# Shaping a nanobody against a TlpA family protein disulfide reductase

The target is a TlpA family protein disulfide reductase from Sphingobacteriaceae.

Target sequence: MELSAQNLHSYKLITTKNDTLSRANLEEKIVLLNFWFIGCYPCMKEIPELNKIALSYKDRIMFIAISKDNSKEQINYFIKKFPFLFTQVLPNEELSKSLEITLYPTNILFNKDGKVVFKAEGYTENNLDSLKREIEKLIK

Starting nanobody, numbered sequentially along its chain: DVQLQASGGGSVQAGGSLRLSCVASQNTSDLLFAGWYRQVPGSQRERVALIFGEFTQYAGSVEGRFTISRDNAKNSIYLQMNNLKPEDSAVYYCRAIAGGDYWGQGTQVTVSS

Structure prediction before any mutation:
């Protein structure tokens, strides 16, 4: 089943600030989803570069990090020690299953029409370079 | 870089207890997290217990029986294993993240029925 950004709000995505992401947060927006967890070393290796990307496009892309299995308190503690500038979302098994998330990290980029235009599993410099190129195509 | 030295494995009858120790070459308060993993031959290492800050996390199969702890004065991470079962038999590895991903050598735990 193919998922679109237009369907994301139906998954009740709850942030670490106890907000639920709304349709307005997601519709007609470029969205980058990142799937990660505390203890995932490759996830941690990419976060500094993801932060640079988030700062570069902060008003043009919605950056969302979805934890596999961490509580709000655990995520807040981690970010205090190791900054992660994405909007932090609590575990959502239904979304993870629907997107077939089996490897970490996974980054999925949605265009403004809500279609997936990039998906990468695992940490490599090639994956990050490809992500940057795809973002630039969308921003043009 | 962090060196980790694991010890405390051995043989014990089911229902018994063991305490694993992992001594780190640098201050354990500087670790992002630490944990214990175990592996039986032919399988991937599985997470047993994780500690970061004041938080702990356990595999469901050991929750209530195993306790992970940290003693920063001794640069050590411990795994207290109570009510041991034959399925707990494995090589146990300690792990730490502190800028890099570091593993100790394994220590064998064998639980007989």
């Amino acid at each position: 089943m193919e998922l679109s950004a237009q369907n994301l709000h139906s998954y009740k995505l709850i942030t670490t600030k106890n907000d639920t992401l709304s349709r307005a947060n997601l519709e007609e927006k470029i969205v980058l989803l990142n799937f990660w967890f505390i203890g995932c070393y490759p996830c941690m290796k990419e976060i500094p570069e993801l932060n640079k990307i988030a700062l570069s496009y902060k008003d043009r892309i919605m950056f969302i990090a979805i934890s596999k299995d961490n509580s709000k308190e655990q995520i807040n503690y981690f970010i205090k020690k190791f900054p992660f500038l994405f909007t932090q979302v609590l575990p959502n098994e239904e979304l993870s299953k629907s997107l077939e998330i089996t490897l970490y990290p996974t980054n999925i980029l949605f265009n403004k029409d809500g279609k997936v235009v990039f998906k990468a599993e695992g940490y490599t410099e090639n994956n990050l370079d490809s992500l940057k190129r795809e973002i630039e195509k969308l921003i043009k | 870089d962090v060196q980790l030295q694991a010890s405390g494995g051995g043989s014990v009858q089911a229902g018994g207890s063991l305490r694993l120790s992992c001594v780190a070459s640098q201050n354990t308060s500087d670790l992002l997290f630490a944990g214990w993993y175990r592996q039986v031959p032919g399988s991937q290492r599985e997470r047993v217990a994780l500690i970061f800050g004041e938080f702990t996390q356990y595999a469901g199969s050991v929750e209530g029986r195993f306790t992970i702890s940290r003693d920063n004065a001794k640069n050590s991470i411990y795994l207290q294993m109570n009510n041991l079962k034959p399925e707990d038999s494995a090589v146990y590895y300690c792990r730490a993240i502190a800028g890099g991903d570091y593993w100790g050598q394994g220590t064998q735990v064998t639980v007989s029925s």

All structures and binding outcomes here come from computer modelling, and none has been measured.

## The surface around target Tyr41 and Met44

Round 1. What happens when the nanobody's Gly53 goes to Val and Ile97 to Asn?

Result: The pair is far inferior by the score, and the starting design stays. Ile97, in CDR3, lay against target Tyr41 and Met44, while Gly53, in CDR2, grazed target Tyr77. The variant cannot be placed reliably, so its contacts are unknown. Polar Asn may suit that greasy patch poorly, or Val may crowd CDR2.

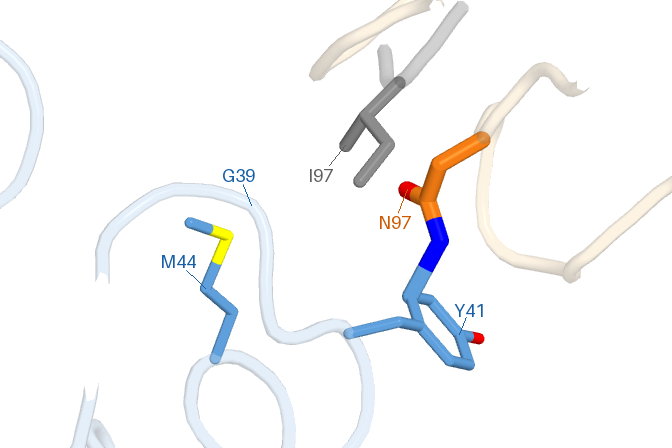
Ile97 to Asn near target Gly39, Tyr41 and Met44, with the old side chain gray, the new one orange and target residues blue. Dashes in these pictures mark polar contacts in a single prediction; only those that persist from model to model count as bonds in the text.

Round 2. How does the binder fare with Phe33 to Trp and Asp101 to Glu?

Result: The calculation favors this pair, and both changes are carried forward. In CDR1, Phe33 met target Gly39 and Met44, whereas Trp meets Gly39 and Tyr41. Glu101, in CDR3, rests on target Tyr41 as Asp did. The broader ring may cover this surface better, though the longer acid could also contribute.

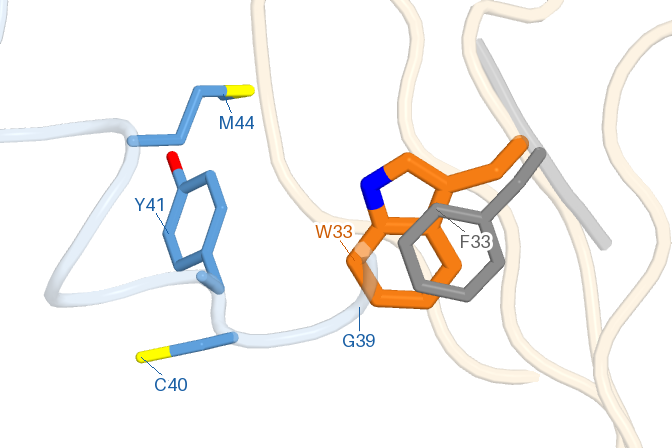
Phe33 to Trp beside target Gly39, Cys40, Tyr41 and Met44.

## The helix bearing target Glu73, Gln74 and Tyr77

Round 3. What follows from the binder's Phe55 to Trp and Gly99 to Pro?

Result: The design is far superior by the score, and both changes are kept. Trp55, in CDR2, covers target Glu73, Gln74 and Tyr77, as Phe did. In CDR3, Gly99 skimmed target Tyr41, while Pro reaches Met44 and Phe82. The binder gains a backbone hydrogen bond from Ser29 to target Lys81 and a contact from Leu50 to target Gly39. Its Leu32 leaves target Phe78, and its Gln57 loses a hydrogen bond to target Gln74. A wider ring and a stiffer loop could each help.

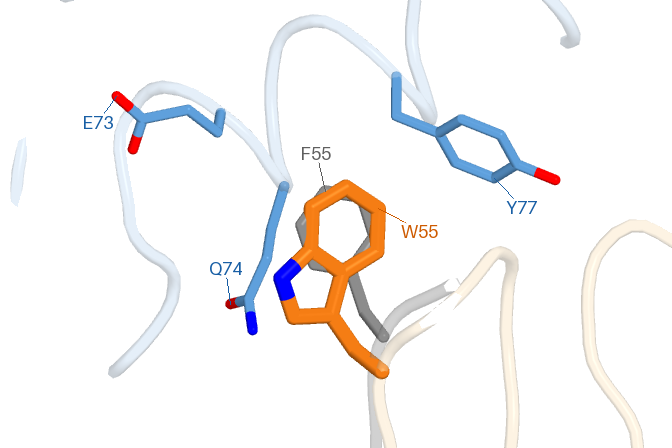
Phe55 to Trp against target Glu73, Gln74 and Tyr77.

Round 4. What about Trp55 to Leu with Glu101 to Val in the binder?

Result: This is strongly disfavored by the calculation, and neither change is kept. Trp55 spanned target Glu73, Gln74 and Tyr77, and Glu101 touched target Tyr41. No dependable arrangement emerges for the variant. Leu may be too small to replace a flat ring along the helix, but Val could be responsible too.

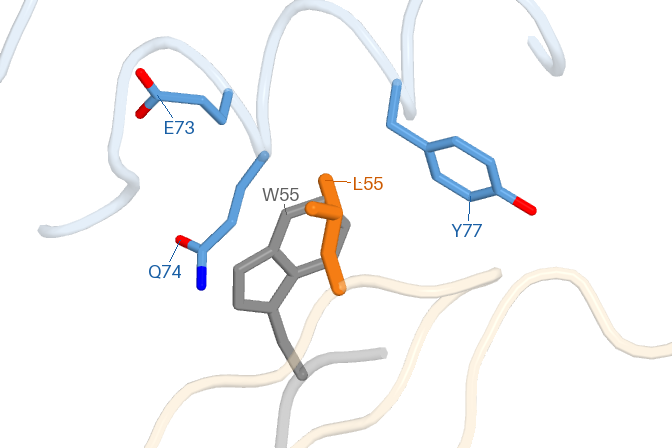
Trp55 to Leu beside target Glu73, Gln74 and Tyr77.

## CDR1 and the patch around target Met44 and Lys81

Round 5. Does it matter if the binder's Leu31 goes to Phe and Glu54 to Pro?

Result: The pair is superior by the score, and both changes join the best design so far. Phe31, in CDR1, only brushes target Lys81, like Leu before it. Position 54, in CDR2, has no lasting target contact either way, and its neighbor Gly53 loses a backbone hydrogen bond to target Tyr77. The contacts do not explain the gain.

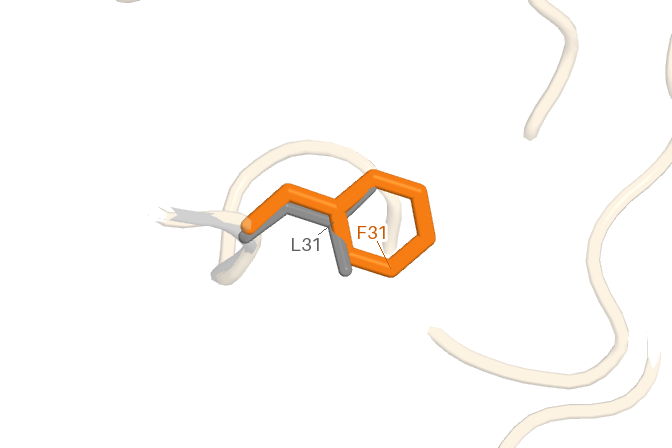
Leu31 to Phe, with no target residue close enough to be drawn.

Round 6. How do the binder's Trp33 to Phe and Ile97 to Val compare?

Result: The calculation disfavors them, so Trp33 and Ile97 remain. In the best design so far, Trp33 reaches target Gly39, Cys40, Tyr41, Met44 and Phe78, but Phe retains only Gly39 and Met44. Val97 keeps Ile's partners, target Tyr41 and Met44. Reduced coverage by the smaller ring is a plausible cause, although Val also offers less surface.

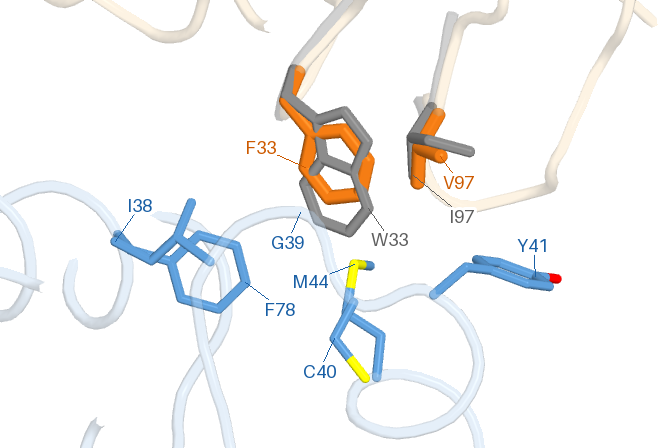
Trp33 to Phe and Ile97 to Val among target Gly39, Cys40, Tyr41, Met44 and Phe78.

Round 7. What comes of Asp30 to Asn and Leu32 to Tyr in the binder's CDR1?

Result: The variant is inferior by the score and is dropped. Asp30 lightly touched target Lys81, and Asn makes no persistent contact. Tyr32 meets target Met44, Lys81 and Phe82, just as Leu did. The ring thus finds no new partner, and its hydroxyl may be awkward on this largely nonpolar patch.

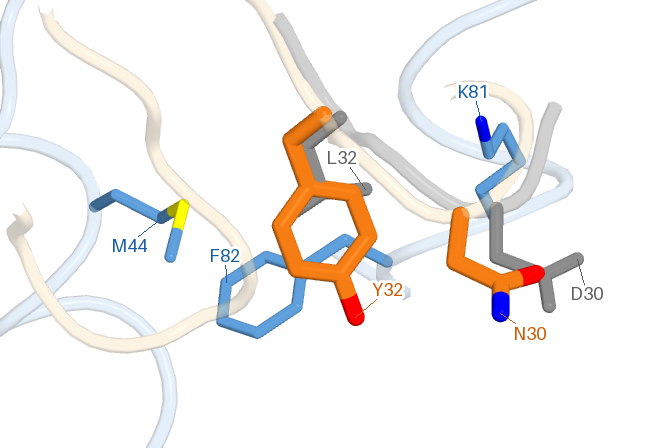
Leu32 to Tyr and Asp30 to Asn near target Met44, Lys81 and Phe82.

Round 8. And if the binder's Asp30 goes to Glu and Pro99 to Arg?

Result: The calculation disfavors this by a wide margin, and Asp30 and Pro99 stay. Glu30 loses the faint contact with target Lys81 despite keeping the negative charge. Arg99 gives up Pro's light touch on target Tyr41, Met44 and Phe82, and binder Trp33 leaves target Phe78. A long, charged side chain may fit here less well than compact Pro.

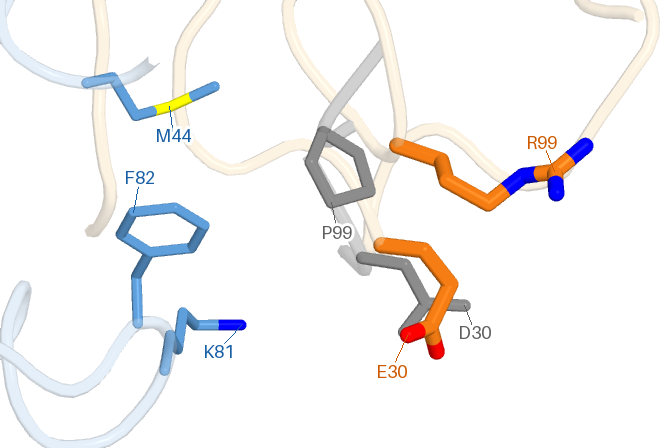
Pro99 to Arg and Asp30 to Glu near target Met44, Lys81 and Phe82.

## The loop at target Ile38 and Gly39

Round 9. What is the effect of the binder's Phe31 to Tyr and Leu50 to Arg?

Result: By the score, the pair is far inferior, and it is set aside. Tyr31 grazes target Lys81 as Phe did. Leu50, in CDR2, sat against target Gly39, while Arg only skims Ile38 and Gly39. Binder Phe52 picks up target Tyr77 and Phe78. Glycine leaves the target's backbone exposed, and a nonpolar side chain may lie against it more readily than a charged one.

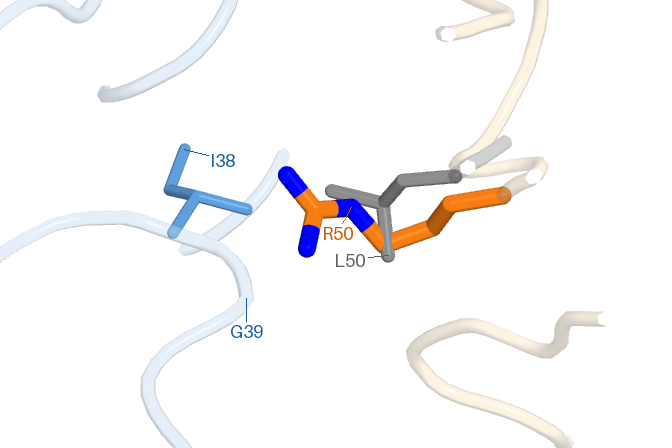
Leu50 to Arg beside target Ile38 and Gly39.

Round 10. How does the binder respond to Phe52 to His and Ile97 to Trp?

Result: The design is heavily disfavored by the calculation and is not kept. His52, in CDR2, holds Phe's contacts with target Ile38 and Gln74 and adds Tyr77 and Phe78. Trp97 adds target Phe82 to Tyr41 and Met44. Binder Tyr37 gains a hydrogen bond to the backbone of target Gly39, and binder Arg47 meets target Phe37.

In CDR1, however, Ser29 loses its bond to target Lys81, Leu32 trades target Met44 for Phe78, and Trp33 leaves target Cys40. The new contacts may come at the cost of how CDR1 sits.

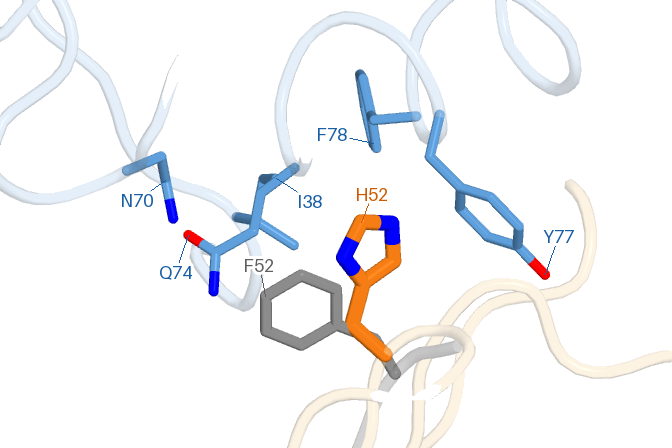
Phe52 to His among target Ile38, Gln74, Tyr77 and Phe78.

Round 11. What do the binder's Trp33 to Thr and Gln57 to His bring?

Result: They are far inferior by the score, and both are discarded. Thr33 merely brushes target Ile38 and Gly39, where Trp stretched from Gly39 to Phe78. In CDR2, His57 hydrogen-bonds to target Gln74, whereas Gln skimmed Asp69 and Asn70. Binder Leu32 and Phe52 shift onto target Phe78, while the Ser29 bond and Leu50's contact with target Gly39 disappear. A new hydrogen bond apparently cannot offset the missing ring.

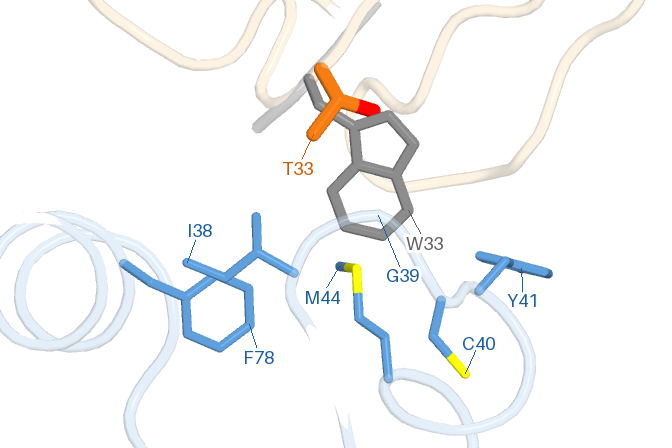
Trp33 to Thr near target Ile38, Gly39, Cys40, Tyr41, Met44 and Phe78.

## Around target Gln74, Tyr77 and Lys81

Round 12. Where do the binder's Leu32 to Tyr and Gly53 to Ala lead?

Result: The calculation strongly disfavors the combination, and it is left behind. Tyr32 again keeps target Met44, Lys81 and Phe82, and Ala53 grazes target Tyr77 as Gly did. Binder Leu50 loses target Gly39. The setback exceeds that of round 7, which also had Tyr32, hinting that CDR2 needs glycine's small size or backbone freedom.

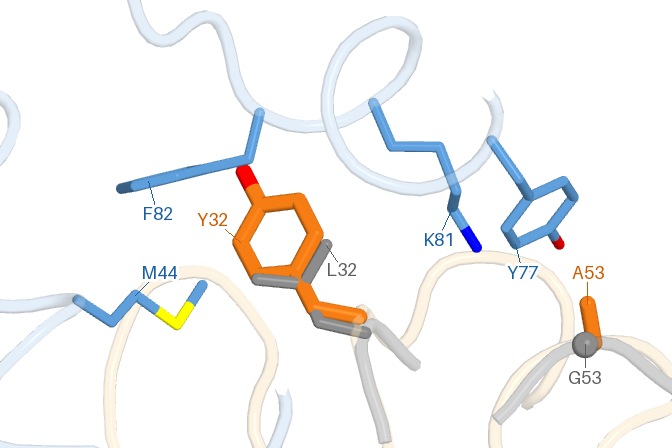
Leu32 to Tyr and Gly53 to Ala near target Met44, Tyr77, Lys81 and Phe82.

Round 13. What if the binder's Leu32 goes to Val and Leu50 to Glu?

Result: This design is much inferior by the score, so both leucines stay. Val32 keeps target Met44 but exchanges Lys81 and Phe82 for Phe78. Glu50 loses target Gly39. Binder Phe52 gains target Tyr77 and Phe78, yet Trp33 lets go of target Cys40, Tyr41 and Met44. The leucines may help seat Trp33, and neither charge tried at position 50 preserves Leu's close fit.

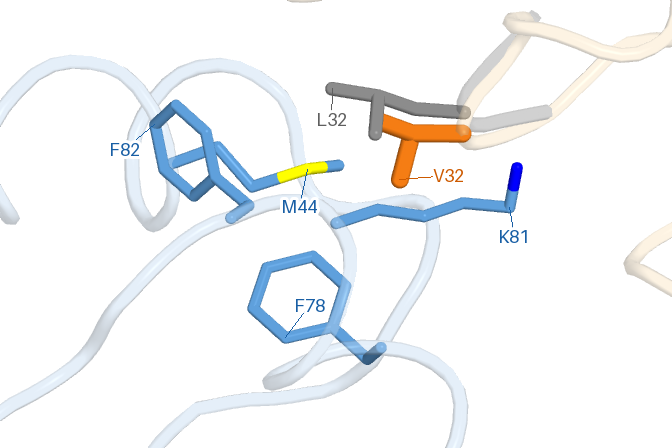
Leu32 to Val near target Met44, Phe78, Lys81 and Phe82.

Round 14. How do Ser29 to Lys and Phe52 to Tyr work out for the binder?

Result: They are disfavored by the calculation, and neither is adopted. Lys29 keeps the hydrogen bond to target Lys81, which uses the binder's backbone. Tyr52 retains target Ile38 and Gln74 and adds a hydrogen bond to Gln74. The contacts leave the decline unexplained, though two nearby lysines might repel.

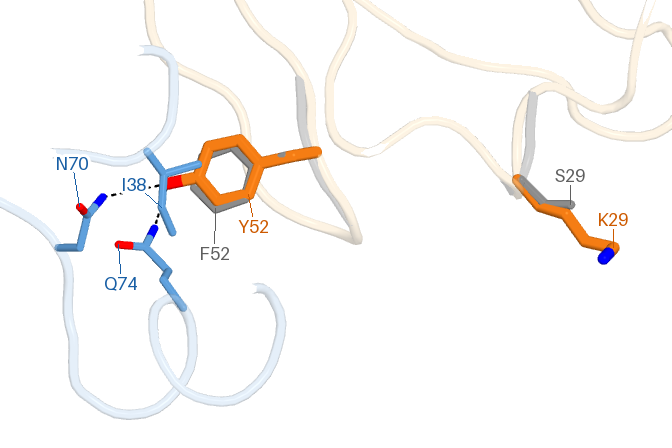
Phe52 to Tyr and Ser29 to Lys, with target Ile38, Asn70 and Gln74.

## The aromatic positions facing target Ile38, Tyr77 and Phe78

Round 15. What happens with the binder's Phe52 to Val and Trp55 to Tyr?

Result: The score puts this pair far below the best design so far, which stands. Phe52 lay against target Ile38 and Gln74, and Trp55 against Glu73, Gln74 and Tyr77. The modelling finds no trustworthy placement for the variant. Shrinking both side chains may leave CDR2 too little surface to settle on the helix.

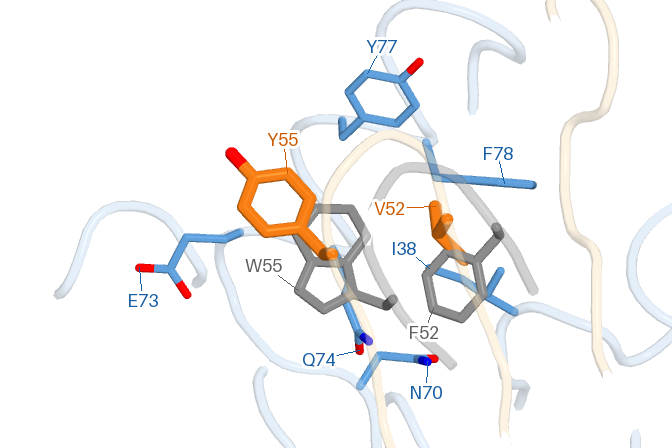
Trp55 to Tyr and Phe52 to Val near target Ile38, Glu73, Gln74 and Tyr77.

Round 16. How does the binder do with Trp33 to Tyr and Pro99 to Ser?

Result: The calculation sharply disfavors it, and Trp33 and Pro99 are retained. Of Trp's target partners, Tyr33 holds only Gly39. Ser99 loses Pro's light contacts with target Tyr41, Met44 and Phe82. As in round 11, binder Leu32 and Phe52 move onto target Phe78, and Ser29 and Leu50 lose their contacts. Both rounds remove Trp33, suggesting that it steadies its neighbors.

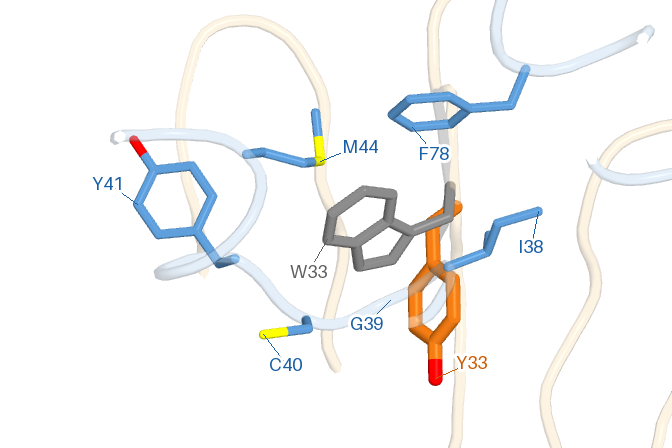
Trp33 to Tyr near target Gly39, Cys40, Tyr41, Met44 and Phe78.

Round 17. What results from the binder's Trp33 to Phe and Trp55 to Phe?

Result: The pair is far inferior by the score, and both tryptophans stay. Phe33 keeps target Met44 and Phe78 and adds Ile38, but loses Gly39, Cys40 and Tyr41. Phe55 has the same partners as Trp. Binder Pro54 gains target Tyr77, and binder Arg95 bonds to the backbone of target Gly39, while Ser29, Leu32 and Leu50 lose target Lys81, Phe82 and Gly39 respectively. The drop is larger than in round 6, which also had Phe33, so ring size probably matters at position 55 too.

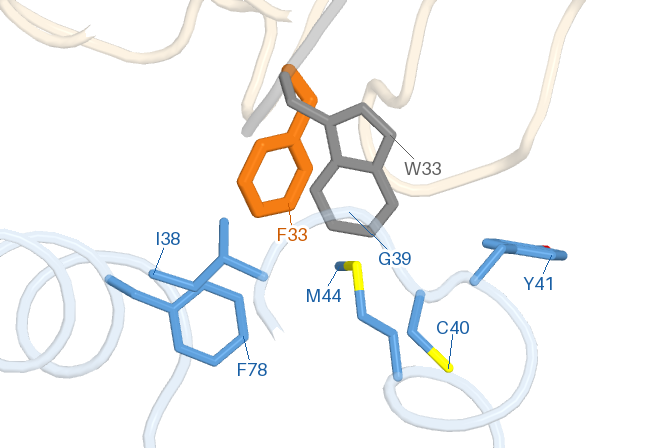
Trp33 to Phe near target Ile38, Gly39, Cys40, Tyr41, Met44 and Phe78.

## The whole interface

The overall best is the design from round 5, carrying Leu31 to Phe, Phe33 to Trp, Glu54 to Pro, Phe55 to Trp, Gly99 to Pro and Asp101 to Glu. It is far superior to the start by the score, and its interface is predicted with confidence.

Final sequence: DVQLQASGGGSVQAGGSLRLSCVASQNTSDFLWAGWYRQVPGSQRERVALIFGPWTQYAGSVEGRFTISRDNAKNSIYLQMNNLKPEDSAVYYCRAIAPGEYWGQGTQVTVSS

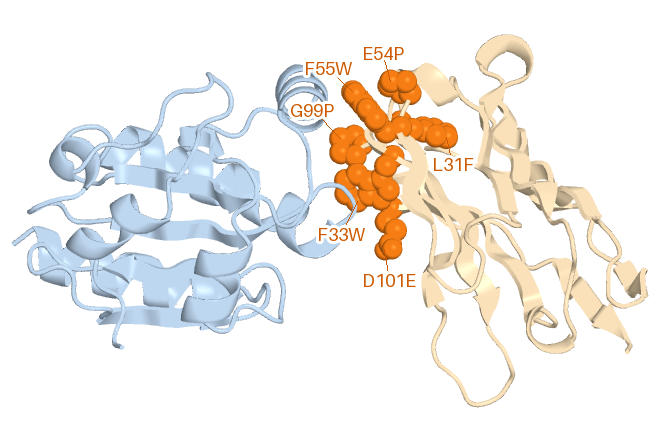
The final complex, with the target pale blue, the binder pale orange and side chains that differ from the start as orange spheres.

What does this target want from a binder?

The predictions favor broad aromatic rings at binder positions 33 and 55. Trp33 covers target Gly39, Cys40, Tyr41, Met44 and Phe78, and Trp55 lies along target Glu73, Gln74 and Tyr77. Nonpolar binder residues surround them: Leu32 against target Met44, Lys81 and Phe82, Leu50 against Gly39, Phe52 against Ile38 and Gln74, and Ile97 against Tyr41 and Met44. At the edges, binder Glu101 rests on target Tyr41, and the backbone of binder Ser29 bonds to target Lys81. Gly53 and Pro99 may help by shaping their loops.

The predictions argue against smaller side chains at binder positions 33 and 55, charges at 50 or 99, anything larger than glycine at 53, and extra contacts that displace CDR1. Because every round pairs two changes, each single-position preference remains an inference.